Our target was a small bacterial protein containing a YlxR domain, with this sequence: MKVKKIPLRMCTGCMEMKPKKELIRVVRSQDGEVSMDLTGKKSGRGAYICKDIECLEKAFKTKRLSRNLDAVIDEEIYNRLREEIINE

Its site combined helices, loops and strand residues into a surface rich in charged side chains. Against it we had a nanobody, which began as: EVQLVESGGGLVQPGGSLRLSCAASGFTFSEHRMYWVRQAPGKGLEWVSEITQKGYTTKYPDSVKGRFTISRDNAKNTLYLQMNSLRPEDTAVYYCAKRRMGKFNPESAYRGQGTLVTVSS

Modelled complex:
Amino acid sequence: MKVKKIPLRMCTGCMEMKPKKELIRVVRSQDGEVSMDLTGKKSGRGAYICKDIECLEKAFKTKRLSRNLDAVIDEEIYNRLREEIINE
Amino acid sequence: EVQLVESGGGLVQPGGSLRLSCAASGFTFSEHRMYWVRQAPGKGLEWVSEITQKGYTTKYPDSVKGRFTISRDNAKNTLYLQMNSLRPEDTAVYYCAKRRMGKFNPESAYRGQGTLVTVSS
């Protein structure tokens, strides 16, 4: 089996390129709903963060996550992202 | 601030076992991945193990895989490294480590004072 190139994406917290599988993708749908994209198949504008609580906090505090999605990241979505990180 | 205190090192014969502990304070332990690194005499820091926040995923380099086991007790804020089938080349100072933001880098990570493991006849 040929070794496939690992896709890289930038974390909005630390601003480093990481393998996509090490990141959480957050998507704003065409309807404006913001959710986590656990399968990588959701349509819409996407942003990525490391599975690291410090990266989540940085992306949130600097407004990078909300700016990249052009959406408000409410407390419920923030808490779900936090839970995804800490439950590993 | 972040404090990590390693213990459990000592002198052990080849083939022996040793269990290291690390007491953590100054941060919410259960929310962070934790690491062990080591430094053999005259060498740089080497990553030895990684464990996720809940302990569901652990990682090791080939040099220790199958012999070392990282674990954690989040209720006691304690990280462990069980070392079995020890070899003379495992002789090193072992450090408990916590990453700074971004990629884990043994040189820049928070580390404790270390605990010396000597594997010798």

Numbering ran sequentially along each chain, without an antibody scheme. The site took in the target's final helix, from Arg82 to Asn87, and the terminal Glu88. It continued across the loop from Cys50 to Asp52 and the helix that followed, and reached Cys14, Glu16, Lys18 and Glu22. The structures and binding effects described here, however plausible, were all predicted rather than measured.

Each mutant was compared with the baseline, meaning the best design up to that point. We began with His32→Tyr in the nanobody's CDR1, a much poorer predicted binder than the start. The histidine had rested against the target's Glu54, whereas with tyrosine the complex could not be modelled reliably. The larger ring may have been hard to accommodate there.

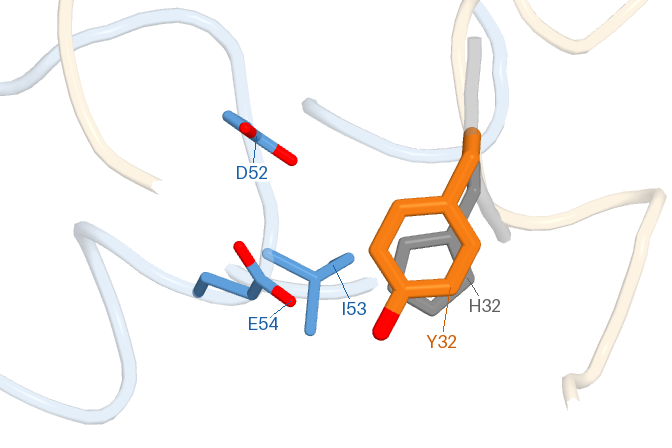
His32→Tyr is shown with the old side chain in gray, the new one in orange, and the target's Asp52, Ile53 and Glu54 in blue. These views use one predicted model apiece and draw its polar contacts as dashes; the discussion ignores those that don't recur across predictions.

In CDR2, Lys54→Arg also gave a far poorer predicted binder. Lysine had lain along the target's Ile86, Asn87 and Glu88, and the mutant found no dependable placement. Since the positive charge was preserved, the trouble perhaps lay in arginine's broader, flatter tip.

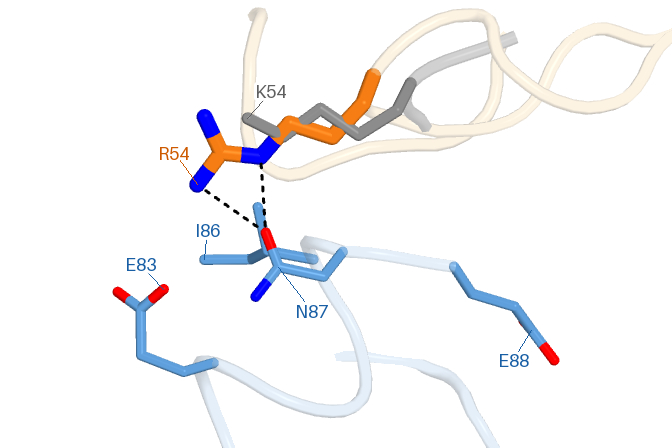
Lys54→Arg is shown beside the target's Glu83, Ile86, Asn87 and Glu88.

Back in CDR1, His32→Phe was a much poorer predicted binder too. Where histidine had met the target's Glu54, we again had no trustworthy arrangement to inspect. Phenylalanine lacks tyrosine's hydroxyl, so that group alone seemed unlikely to explain the earlier result.

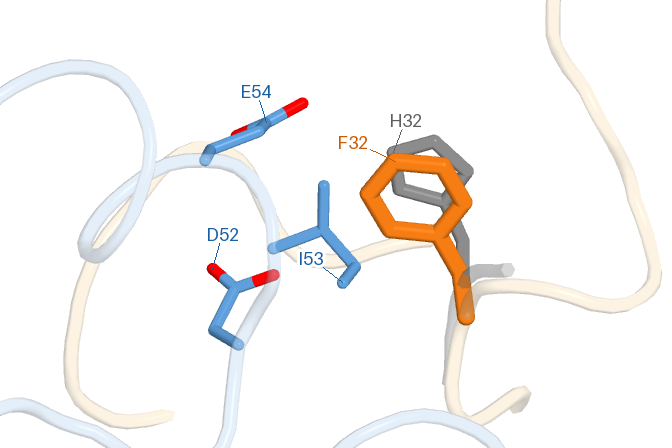
His32→Phe is shown near the target's Asp52, Ile53 and Glu54.

Next came Tyr56→Asn in CDR2, and with it a far poorer predicted binder. The tyrosine had leaned on the target's Glu88, but with asparagine the nanobody's position became uncertain. A short, polar amide probably offered too little packing surface.

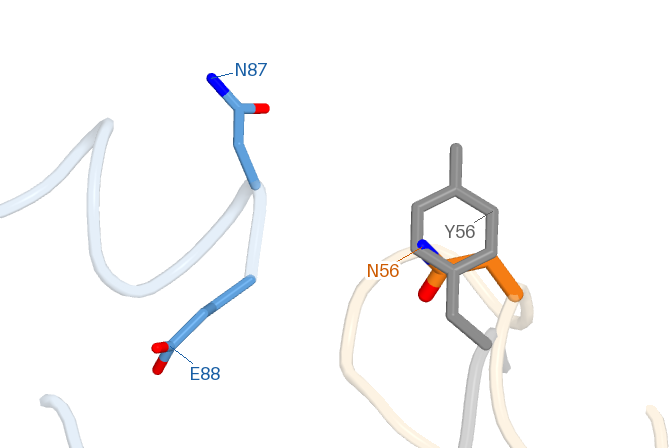
Tyr56→Asn is shown with the target's Asn87 and Glu88.

At the same position, Tyr56→Val was about as good a predicted binder as the baseline. Valine still pressed against the target's Glu88, although a backbone hydrogen bond from the nanobody's Lys103 to the target's Glu16 disappeared. An aromatic ring thus appeared dispensable as long as the packing survived. With nothing gained, tyrosine stayed.

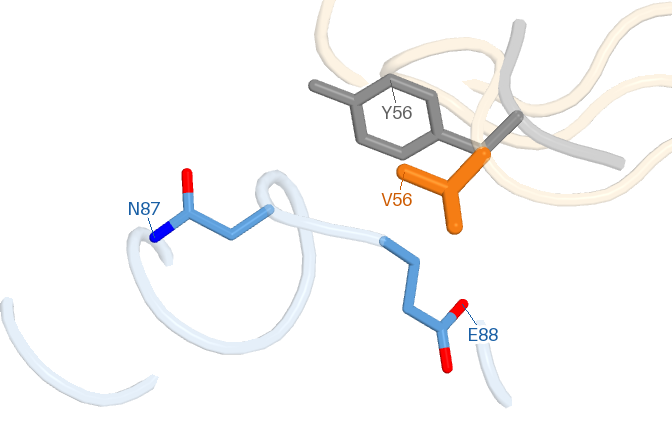
Tyr56→Val is shown with the target's Asn87 and Glu88.

Moving to CDR3, Phe104→Tyr produced a better predicted binder. Phenylalanine had made no lasting contact, while tyrosine settled against the target's Glu22, plausibly because a hydroxyl suited that polar neighborhood.

Other contacts shifted as well. The nanobody's Arg33 came to lie against the target's like-charged Lys51, which the nanobody's Lys59 also approached. Its Gln53 lost a hydrogen bond to the backbone of the target's Ile85, and its Arg99 gave up both a salt bridge to the target's Asp52 and a potentially repulsive approach to Lys18. This mutant became the baseline.

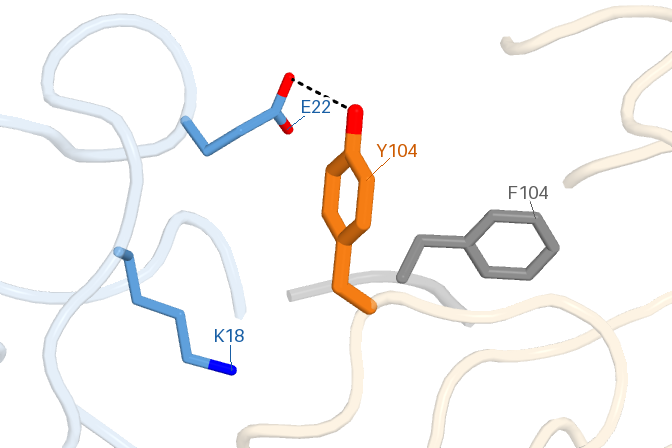
Phe104→Tyr is shown near the target's Lys18 and Glu22, with the old nanobody laid onto the new pose.

On that background, Glu31→Tyr in CDR1 made neither a better nor a poorer predicted binder. Glutamate had formed a salt bridge with the target's Arg82 and touched Ile86. Tyrosine kept Ile86 and traded the bridge for contact with the target's Ile53. The added nonpolar packing seemed to offset the lost charge pair, and the change was not kept.

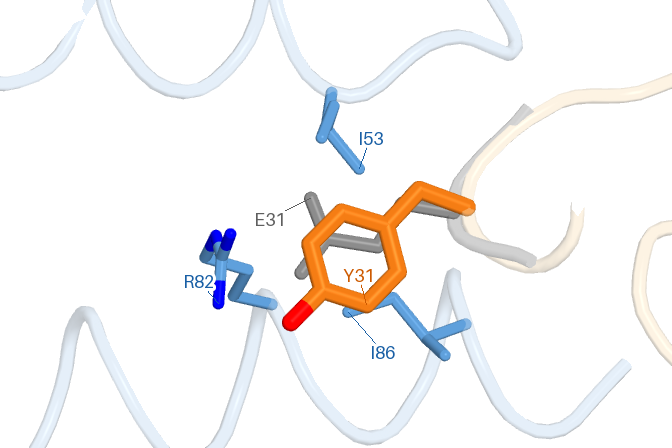
Glu31→Tyr is shown among the target's Ile53, Arg82 and Ile86.

His32→Tyr then returned, and it was a poorer predicted binder than the new baseline. Histidine had only grazed the target's Ile53 and Glu54. Tyrosine packed against both, and the nanobody's Glu31 also reached that isoleucine. These fuller contacts did not explain the decline, and they showed that touching more of the target need not help.

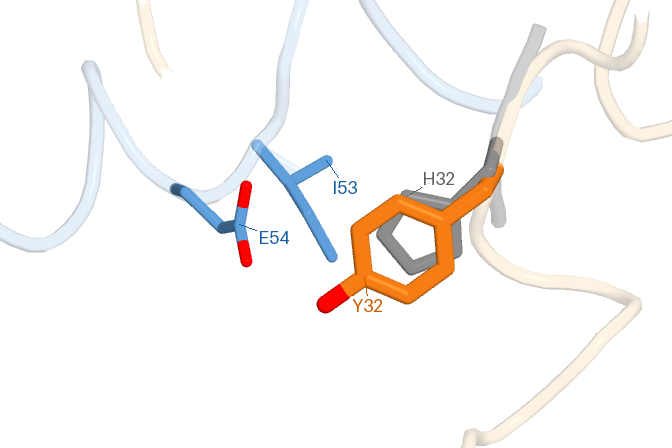
His32→Tyr is shown against the target's Ile53 and Glu54.

A charge reversal in CDR3, Lys103→Glu, likewise yielded a poorer predicted binder. Lysine had brushed the target's strand residues Glu16 and Lys18, and glutamate merely skimmed Lys18 without forming a salt bridge. Next door, the nanobody's Tyr104 lost its packing against the target's Glu22, which may have been the real cost.

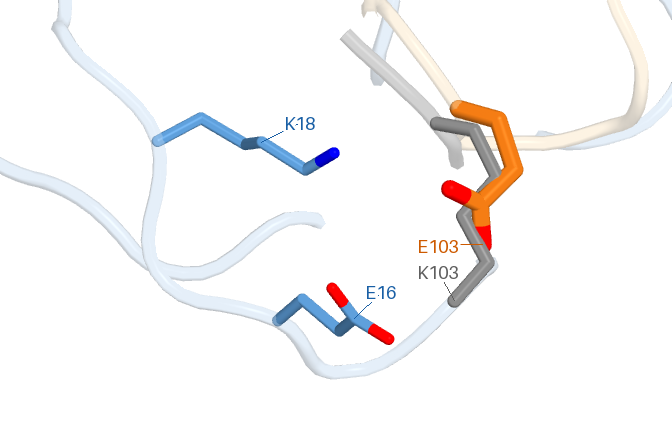
Lys103→Glu is shown beside the target's Glu16 and Lys18.

With Arg33→Glu in CDR1, we got a far poorer predicted binder. Arginine had lain against the target's Lys51 and formed a salt bridge with Glu88. You might have expected glutamate to welcome that lysine, yet no convincing complex emerged. Losing arginine's reach and placing an acid near the target's Glu88 could both have contributed.

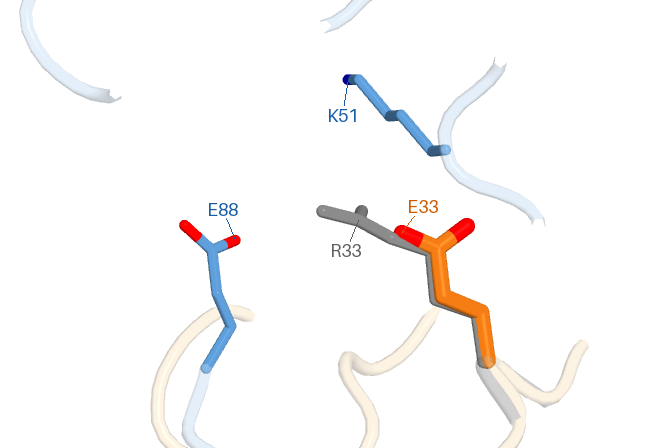
Arg33→Glu is shown with the target's Lys51 and Glu88, the mutant laid onto the earlier design's pose.

With Lys103→Asn in CDR3, we got a better predicted binder. The lysine's faint contacts with the target's Glu16 and Lys18 gave way to an equally faint one with Lys18 alone, so the contacts offered little explanation. Taken with the glutamate result, this suggested that a small, neutral side chain suited the position more than either charge. The new baseline carried both Asn103 and Tyr104.

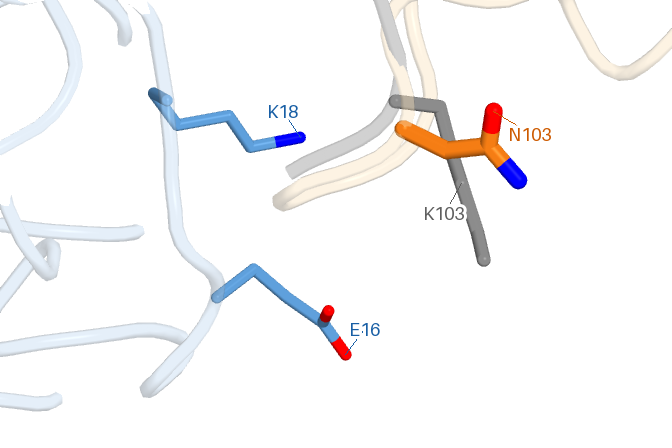
Lys103→Asn is shown beside the target's Glu16 and Lys18.

Against that design, Tyr56→Met in CDR2 was a poorer predicted binder. Tyrosine had packed against the target's Glu88, with a hydrogen bond joining their backbones. Methionine hardly reached Asn87 or Glu88, and the nanobody's Lys54 also lost its hold on that glutamate. A flexible chain perhaps supported the target's tail less well than tyrosine, or the compact valine seen earlier.

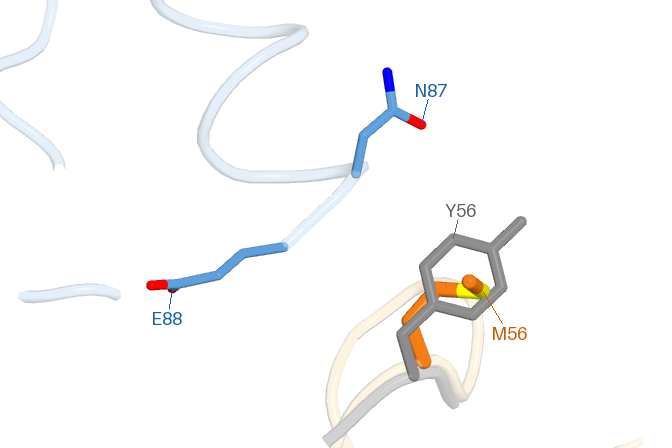
Tyr56→Met is shown with the target's Asn87 and Glu88.

The CDR1 change Arg33→Tyr made a much poorer predicted binder. In this baseline, arginine still lay against the target's Lys51 despite their shared charge, while the tyrosine mutant could not be placed with any assurance. Neither an acid nor an aromatic ring had replaced it successfully, hinting that its length, flexibility or positive charge mattered.

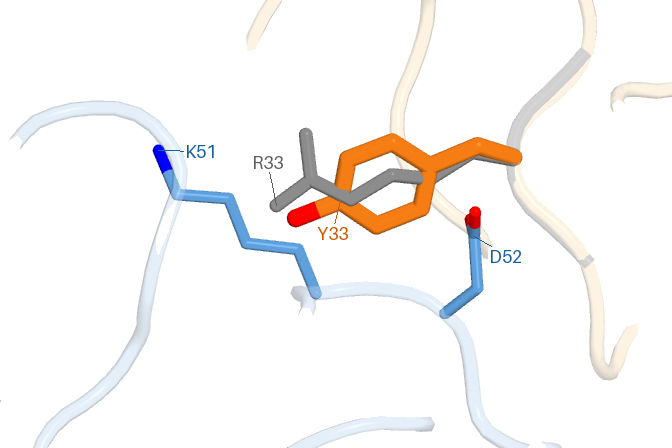
Arg33→Tyr is shown near the target's Lys51 and Asp52, the mutant laid onto the earlier design's pose.

Gly102→Leu, within CDR3, left us with a far poorer predicted binder. The glycine backbone had hydrogen-bonded to the target's Lys18, but leucine held no stable contact and the nanobody shifted. Its Met101 came away from the target's Glu54 and Cys55, and its Tyr104 lost a hydrogen bond to the backbone of the target's Glu22. The nanobody's Gln53 regained its bond to the target's Ile85, evidently too little compensation. The loop probably depended on glycine's small size or backbone freedom.

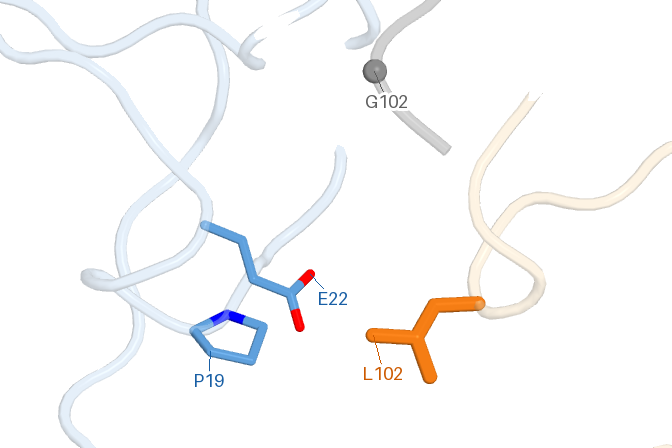
Gly102→Leu is shown near the target's Pro19 and Glu22, with the old nanobody laid onto the new pose.

In the same loop, Arg99→Tyr was also a much poorer predicted binder. Arginine had only just touched the target's Asp52, and tyrosine found no consistent partner. Farther along, however, the nanobody's Tyr104 lost its packing against the target's Lys18 and Cys50 and its hydrogen bond to the Glu22 backbone. Arg99 may therefore have served mainly to keep CDR3 in shape.

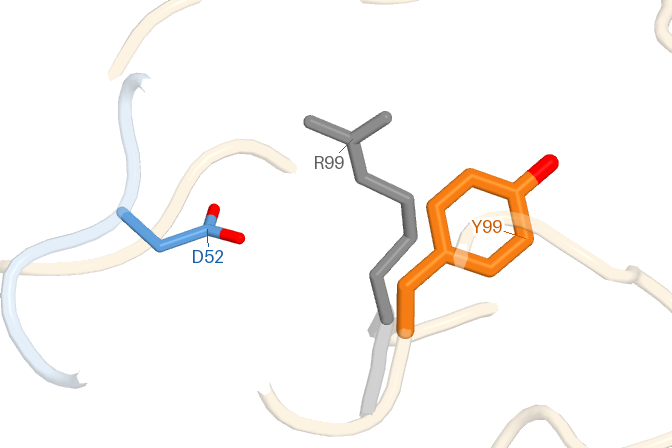
Arg99→Tyr is shown beside the target's Asp52.

Then Tyr104→Arg, again in CDR3, gave a far poorer predicted binder. Tyrosine had nestled among the target's Lys18, Glu22 and Cys50 while hydrogen-bonding to the Glu22 backbone. Arginine made a salt bridge with that glutamate but brought positive charge close to Lys18. Across the interface, the nanobody's Lys54 parted from the target's Asn87 and Glu88, and its Tyr56 lost the backbone bond to Glu88. A charge pair was apparently no substitute for a well-seated ring.

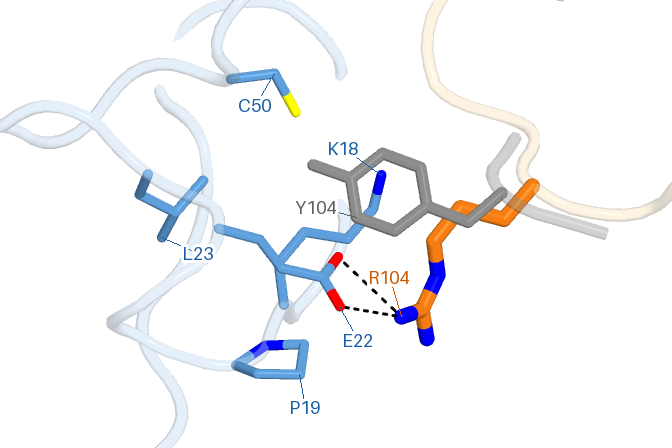
Tyr104→Arg is shown among the target's Lys18, Pro19, Glu22, Leu23 and Cys50.

The best design overall was therefore Lys103→Asn/Phe104→Tyr. It was a far better predicted binder than the start, although its interface was modelled with only moderate confidence. Its sequence was: EVQLVESGGGLVQPGGSLRLSCAASGFTFSEHRMYWVRQAPGKGLEWVSEITQKGYTTKYPDSVKGRFTISRDNAKNTLYLQMNSLRPEDTAVYYCAKRRMGNYNPESAYRGQGTLVTVSS

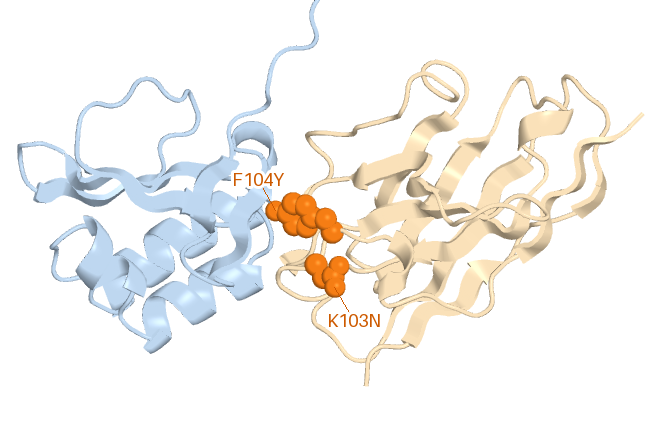
The whole final complex is shown with the target in pale blue, the nanobody in pale orange, and the side chains changed by Lys103→Asn/Phe104→Tyr as orange spheres.

So what did this target want from a binder? In CDR3, the predictions favored tyrosine at 104, whose ring and hydroxyl suited the target's Lys18, Glu22 and Cys50, preceded by a small, neutral asparagine at 103 and glycine at 102. Arginine was preferred at 99 despite its slight direct contact. The nanobody's Lys98 paired with the target's Glu54, and its Met101 covered the target's Cys14, Glu54 and Cys55, though neither position was varied.

At the target's tail, the predictions favored lysine at nanobody position 54 and firm packing at 56, from tyrosine or, on the starting background, valine. The nanobody's Thr52 and Gln53 also held this region but went untested. In CDR1, histidine at 32 and arginine at 33 were preferred, while 31 accepted either a salt-bridging glutamate or a packing tyrosine.

The predictions argued against larger rings at 32, glutamate or tyrosine at 33, arginine at 54 or 104, asparagine or methionine at 56, tyrosine at 99, bulk at 102 and an acid at 103. More broadly, they favored designs that kept the nanobody's Tyr104 seated while CDR2 held the target's tail.